User: The target is a ubiquitin-like domain-containing protein from Rotaria, possibly just one domain of it, and the binder is a nanobody.

Target sequence: MRDFLQKKNMNDDVYRYHMKVQIEYASDIHQIIIMSHQSICVRDLQMKLYELFSVPPNGQRLVYKGIDLHCYPNATLESLSFKNNSLIRFVGVRFQEYR

Starting nanobody: QVQLVESGGGLVQAGGSLRLSCAVSGRTSSNDAMGWFRQAPGKEREFVATIIWSIGDTLYADSVKGRFTISRDTAKNMVFLQMNSLKIEDTALYYCAVAPSSPIIAVDSVGSYKYWGQGTQVTVSS

A model of the two together, with the target as the first chain:
Amino acid sequence: MRDFLQKKNMNDDVYRYHMKVQIEYASDIHQIIIMSHQSICVRDLQMKLYELFSVPPNGQRLVYKGIDLHCYPNATLESLSFKNNSLIRFVGVRFQEYR
Amino acid sequence: QVQLVESGGGLVQAGGSLRLSCAVSGRTSSNDAMGWFRQAPGKEREFVATIIWSIGDTLYADSVKGRFTISRDTAKNMVFLQMNSLKIEDTALYYCAVAPSSPIIAVDSVGSYKYWGQGTQVTVSS
Repeated sequence: MRDFLQKKNMNDDVYRYHMKVQIEYASDIHQIIIMSHQSICVRDLQMKLYELFSVPPNGQRLVYKGIDLHCYPNATLESLSFKNNSLIRFVGVRFQEYR
Repeated sequence: QVQLVESGGGLVQAGGSLRLSCAVSGRTSSNDAMGWFRQAPGKEREFVATIIWSIGDTLYADSVKGRFTISRDTAKNMVFLQMNSLKIEDTALYYCAVAPSSPIIAVDSVGSYKYWGQGTQVTVSS
């Protein structure tokens, strides 16, 4: 059932369940696709960035349209009005070790 | 288990065109990402293009945008890469790859791709 509905609504996936997001990290742009049928929250994105760049969520600063996303881990990307090709600036700083 | 076989590589003069094919066998999910990567001698494998199997949405590396087109034929389980206006810098071993569906996929990262073909050589001469 679910597979048939997804196939039937393929173009809607781009607007509801599928979007391309760009992550700027260390002067490089990385392409990420959000594929879930359910809302993805900032924490979910933080966990993926941890996997990709080895920066734990508490060391991540994520900036989108001047908003510090890392302050809102439970906010969905949909609630933050992400569009296809939205750009997030990622400043990865390790805070795990100081004197 | 997914298997990938690339074909269509060869020797071509700069400015020419080639079409690469990738035959996909085994089970794939409708939301898998299908990608092309390339590796020149002495360099790391780099992203070329990706297509989402079910919806046909595409992404390209900046270096190939406007020259290369990725497409798929869902009925034949094929992925294609049309390469136009080829440059000497496009010389590489070209790989077809599959990134299994997940809620978030970094489509330009080699680590996202679980299944890889053996590659097909593209050589661009002056």

Where is the site?

Reply: It centres on the target strand from I29 to S36. The binder's CDR3 pairs with it through backbone hydrogen bonds, P103 to M35, I105 to I33 and V107 to Q31, while CDR2 lies against target H18, K20, I33 and M35. Numbering is sequential along each chain, not an antibody scheme. All structures and binding effects here are computed, and none is measured.

User: What does W53S do in CDR2?

Reply: This candidate comes out ahead in the prediction. Neither tryptophan nor serine holds a steady target contact, so the effect may be indirect, through the loop settling differently. Binder I55 gains packing on target M35, while binder T58 loses its hydrogen bond to target K20 and binder L59 leaves target K20 and I33. The candidate becomes the parent, the design on which further replacements are made.

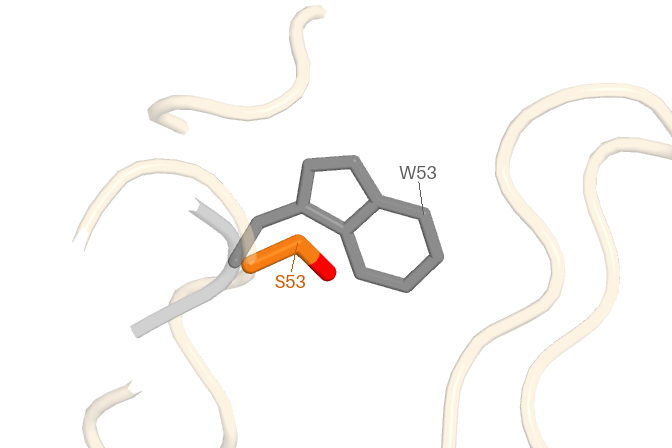
W53S, with no target residue near enough to draw; close-ups show old side chains in gray, new ones in orange and target residues in blue. Dashes in these pictures mark polar contacts in a single prediction; the description keeps to bonds found in a majority of the models.

User: And S54D, next door?

Reply: It is a much poorer predicted binder. Neither residue touches the target steadily, though aspartate may be unwelcome near the acidic target D13. Despite some new packing elsewhere, binder I55 leaves target M35, and binder V107 loses its backbone bond and packing with target Q31. The parent stays.

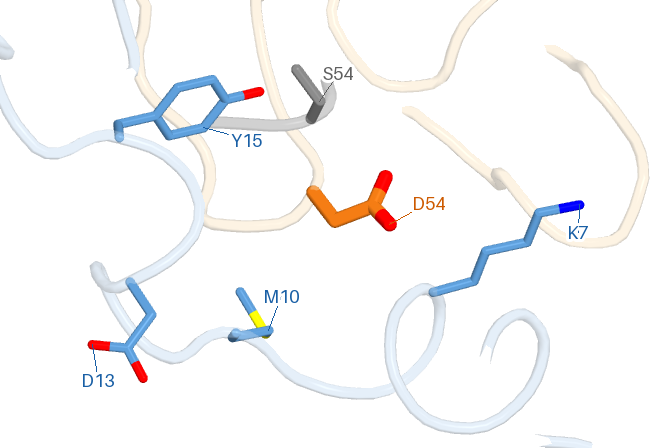
S54D with target K7, M10, D13 and Y15.

User: How does I55Q fare?

Reply: It falls far behind in the prediction and is dropped. Binder I55 rests against target Y15, H18 and M35, and with glutamine the nanobody cannot be placed reliably. A polar amide is probably a poor substitute for branched hydrocarbon among those rings and the methionine.

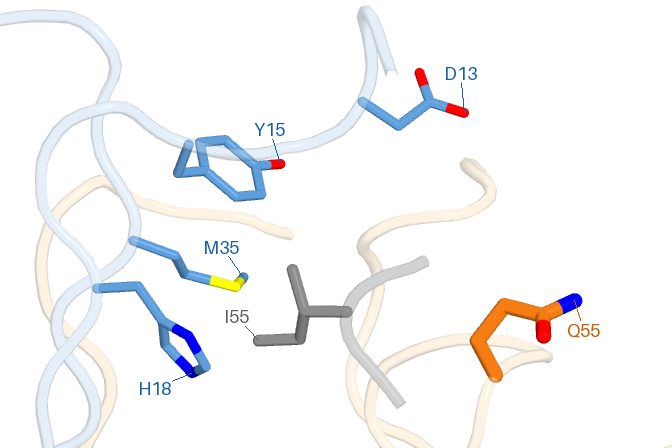
I55Q laid onto the parent's pose, with target D13, Y15, H18 and M35.

User: What about I52H/I105L, in CDR2 and CDR3?

Reply: The pair makes a far poorer predicted binder, so neither is kept. Binder H52 still contacts target I33 and M35, and binder L105 retains the backbone bond to target I33. However, binder I55 and V107 lose packing on target M35 and Q31, respectively. Histidine may be too polar for this patch, or leucine less suited to a strand than isoleucine; the two effects cannot be separated.

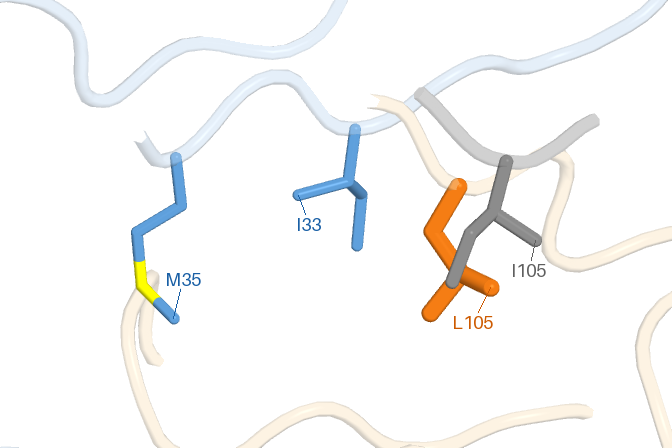
I105L with target I33 and M35.

User: What happens with A106D in CDR3?

Reply: The prediction puts it far behind the parent, which stands. Binder A106 sits against target L52, whereas the aspartate version has no dependable pose. A larger, charged group beside that leucine would plausibly be both crowded and cut off from water.

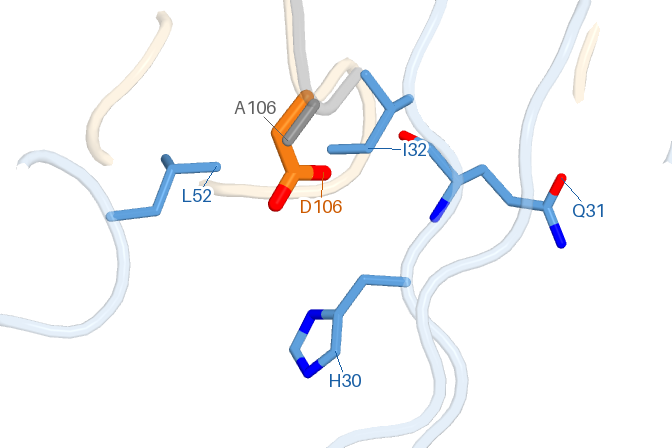
A106D with target H30, Q31, I32 and L52.

User: How about S54G/D108N?

Reply: This is a better predicted binder, and it becomes the parent. Binder G54 grazes target N11, D12 and D13, where serine has no steady contact. In CDR3, N108 keeps the aspartate's packing on target H30 and Q31 and its hydrogen bond to the Q31 backbone, and adds one to the backbone of target I29. Asparagine can donate hydrogen bonds as well as accept them, which may suit an exposed strand edge. Binder S109 also gains a hydrogen bond to target H30. This candidate alone cannot apportion the credit.

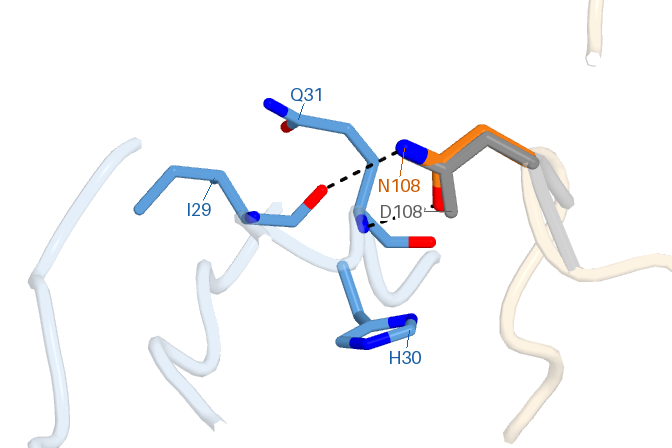
D108N with target I29, H30 and Q31.

User: What comes of D57I/P103F?

Reply: Together they come out far behind in the prediction and are discarded. In CDR2, I57 trades the aspartate's hydrogen bond to target H18 for packing on H18 and I33. In CDR3, F103 keeps the backbone bond to target M35 and reaches S36 and I40. Meanwhile binder N31 loses its hydrogen bond to target Y15, and binder I104 and I105 lose packing on target L45 and I33. The added bulk may disturb the surrounding fit.

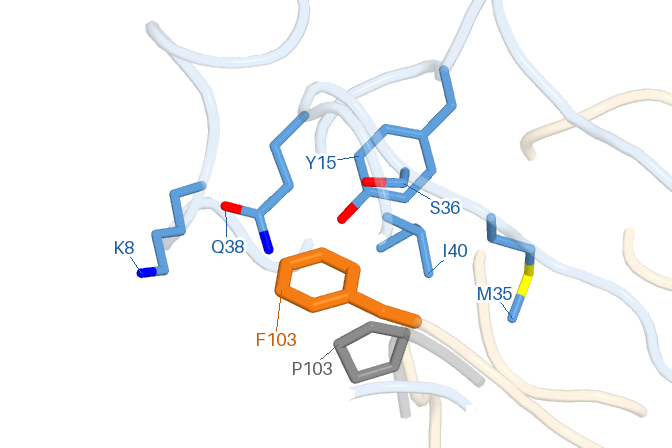
P103F with target K8, Y15, M35, S36, Q38 and I40.

User: And I55T/D57N, both in CDR2?

Reply: The result is a much poorer predicted binder, leaving the parent in place. The pose shifts: binder T55 meets target V14 instead of Y15, H18 and M35, and binder N57 only brushes target H18. Binder N31 and I52 also change partners. As with glutamine, a more polar residue at binder position 55 may fail to anchor the loop, though D57N could contribute.

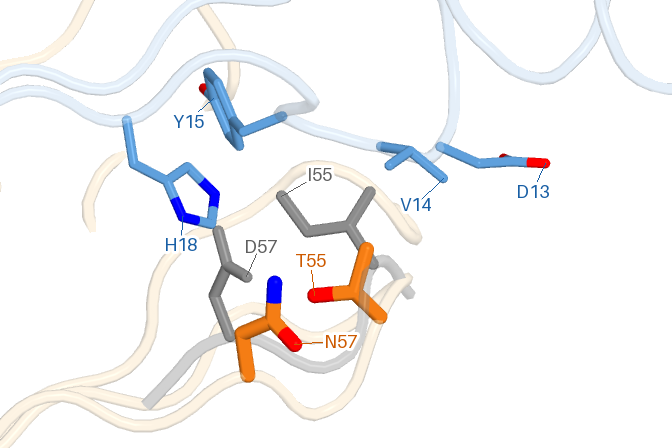
I55T/D57N, with the old binder laid onto the new pose, and target D13, V14, Y15 and H18.

User: What does N108L do?

Reply: It trails far behind in the prediction and is set aside. Binder N108 hydrogen-bonds to the backbone of target I29 and Q31, but no convincing placement emerges with leucine. Its side chain cannot make such bonds, which suggests this position needs a polar group.

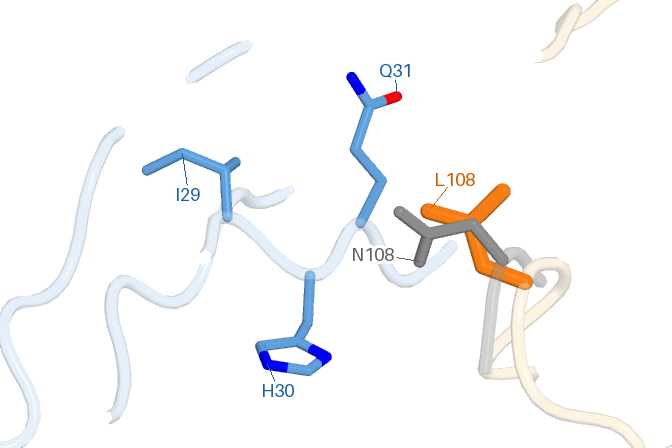
N108L with target I29, H30 and Q31.

User: How does S102Y/I105F turn out in CDR3?

Reply: This candidate is a far poorer predicted binder and is not carried forward. In the parent, binder S102 lightly touches target M35 and K48, and binder I105 both pairs with and packs against target I33. With the aromatic residues, the pose is too uncertain to assign contacts. Either ring might crowd the strand pairing.

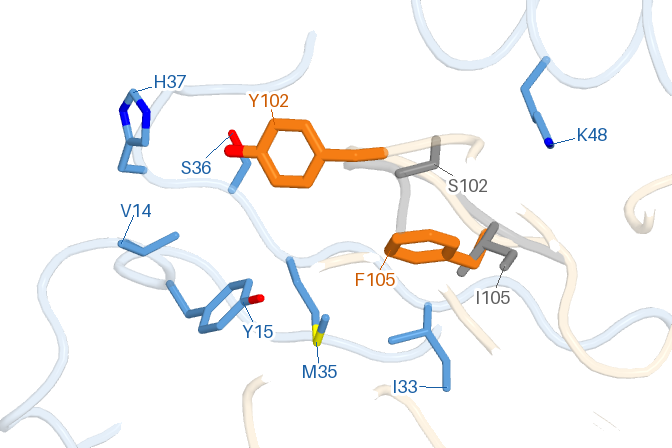
S102Y/I105F with target V14, Y15, I33, M35, S36, H37 and K48.

User: What about S109T in CDR3?

Reply: Threonine comes out ahead in the prediction, giving a new parent. Both residues hydrogen-bond to target H30, so the contacts do not explain the gain. Threonine's branching might steady the loop or orient the hydroxyl.

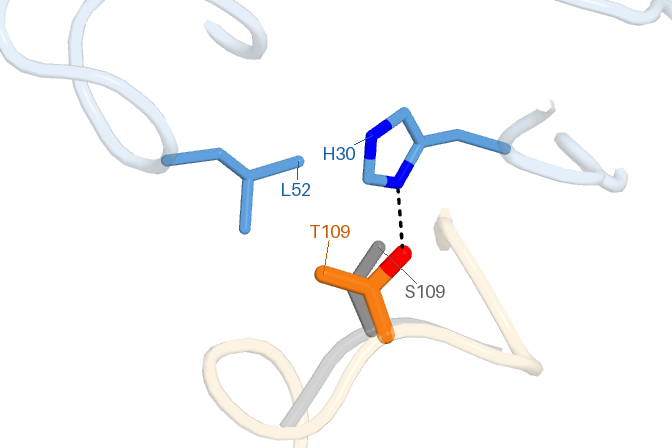
S109T with target H30 and L52.

User: And P103L?

Reply: It lands far behind in the prediction, so proline stays. Binder L103 keeps the backbone bond to target M35 and adds packing on I40, but target Y15 loses its hydrogen bond to binder N31 and its packing with binder I55. That hydrogen bond also disappears in the candidate containing P103F. Proline's compact, rigid ring may hold CDR3 in a shape that lets the other loops reach their partners.

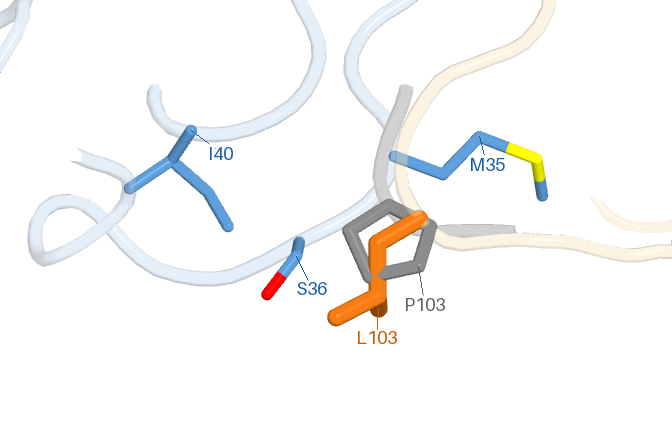
P103L with target M35, S36 and I40.

User: What is the effect of L59Q in CDR2?

Reply: It is about level with the parent in the prediction, and leucine is retained. Both side chains rest on target Q31, a contact that apparently does not need a hydrophobic residue. Binder D57 swaps its hydrogen bond to target H18 for a salt bridge with target K20.

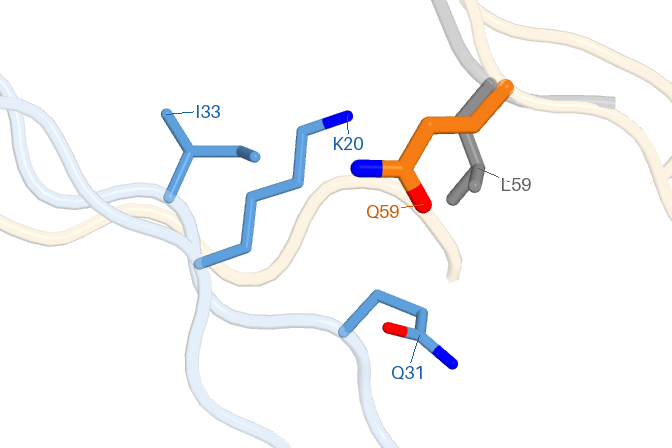
L59Q with target K20, Q31 and I33.

User: How does A106H do?

Reply: Histidine makes a much poorer predicted binder, and the parent is unchanged. Binder A106 sits in light contact with target Q31, I32 and L52, while histidine, like aspartate, yields no reliable pose. Both are larger and more polar than alanine, so limited room, polarity or both may be responsible.

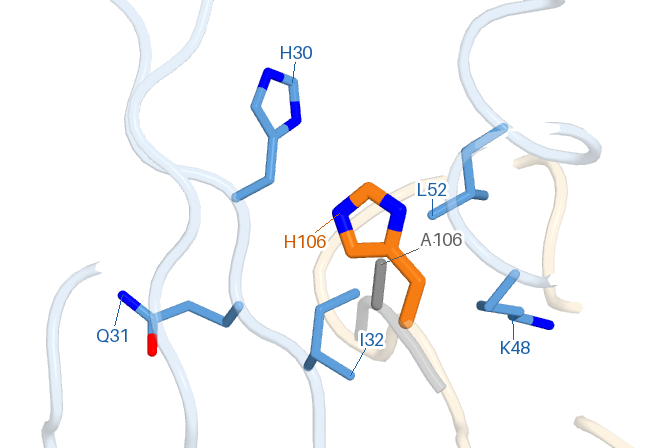
A106H with target H30, Q31, I32, K48 and L52.

User: What about N108D, restoring the starting residue?

Reply: It comes out behind in the prediction, so asparagine remains. Binder D108 still packs on target H30 and Q31 and bonds to the Q31 backbone, but the bond to the I29 backbone is gone. This isolates a predicted benefit of asparagine, probably from that extra bond. The contribution of S54G remains unknown.

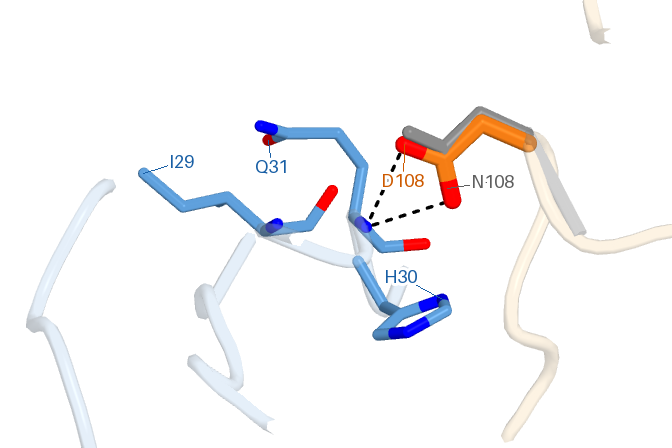
N108D with target I29, H30 and Q31.

User: And D57I by itself?

Reply: It is a poorer predicted binder and is not kept. Binder I57 gains packing on target H18 and I33, which apparently does not make up for the aspartate's hydrogen bond to H18. The setback is smaller than for D57I/P103F, suggesting that phenylalanine adds a cost, although the parents differ.

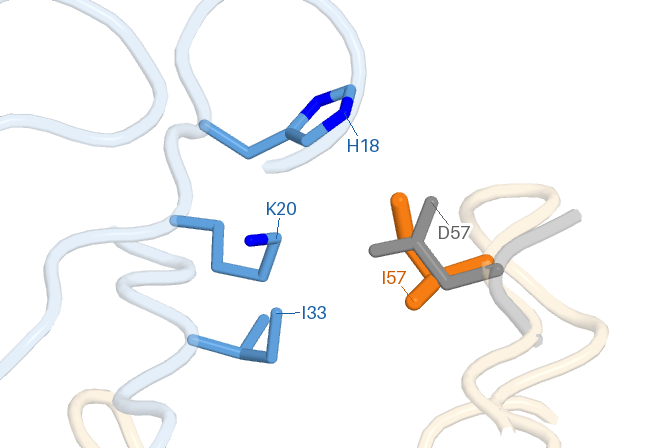
D57I with target H18, K20 and I33.

User: Which design is best overall?

Reply: The one carrying W53S/S54G/D108N/S109T. It comes out far ahead of the starting nanobody in the prediction, with a confidently modelled interface.

Final sequence: QVQLVESGGGLVQAGGSLRLSCAVSGRTSSNDAMGWFRQAPGKEREFVATIISGIGDTLYADSVKGRFTISRDTAKNMVFLQMNSLKIEDTALYYCAVAPSSPIIAVNTVGSYKYWGQGTQVTVSS

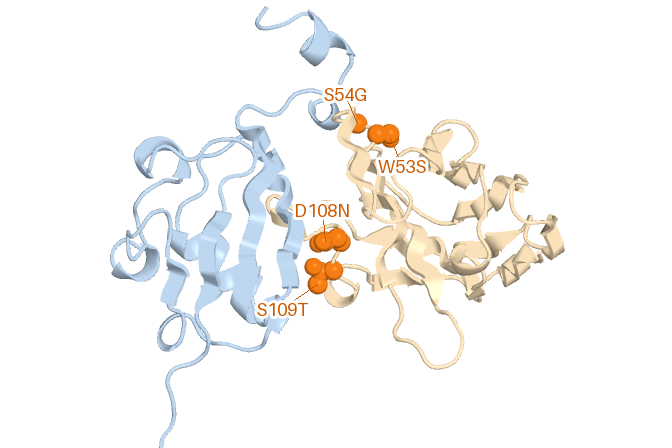
The whole final complex, with the target pale blue, the binder pale orange and side chains that differ from the start as orange spheres.

User: What does this target want from a binder?

Reply: The predictions favor a CDR3 that pairs with the target strand at Q31, I33 and M35, using binder V107, I105 and P103, with binder I104 against target I40, D44, L45 and K48. They favor proline at binder position 103, a small alanine at 106, and polar side chains at the end of the pairing: asparagine at 108 for the target's I29 and Q31 backbone, and threonine at 109 for target H30.

In CDR2, they favor hydrophobic I55 against target Y15, H18 and M35, and aspartate at 57 near target H18 and K20. Small, uncharged residues suit binder positions 53 and 54, while 59 tolerates leucine or glutamine. Binder I52 covers target I33 and M35, and in CDR1, N31 bonds to target Y15.

They disfavor an acid at binder position 54, polar residues at 55, larger polar ones at 106, and trading the hydrogen bonds at 57 or 108 for hydrophobic bulk. Replacements at 52, 102 and 105 appear only in pairs, so their individual preferences are less certain.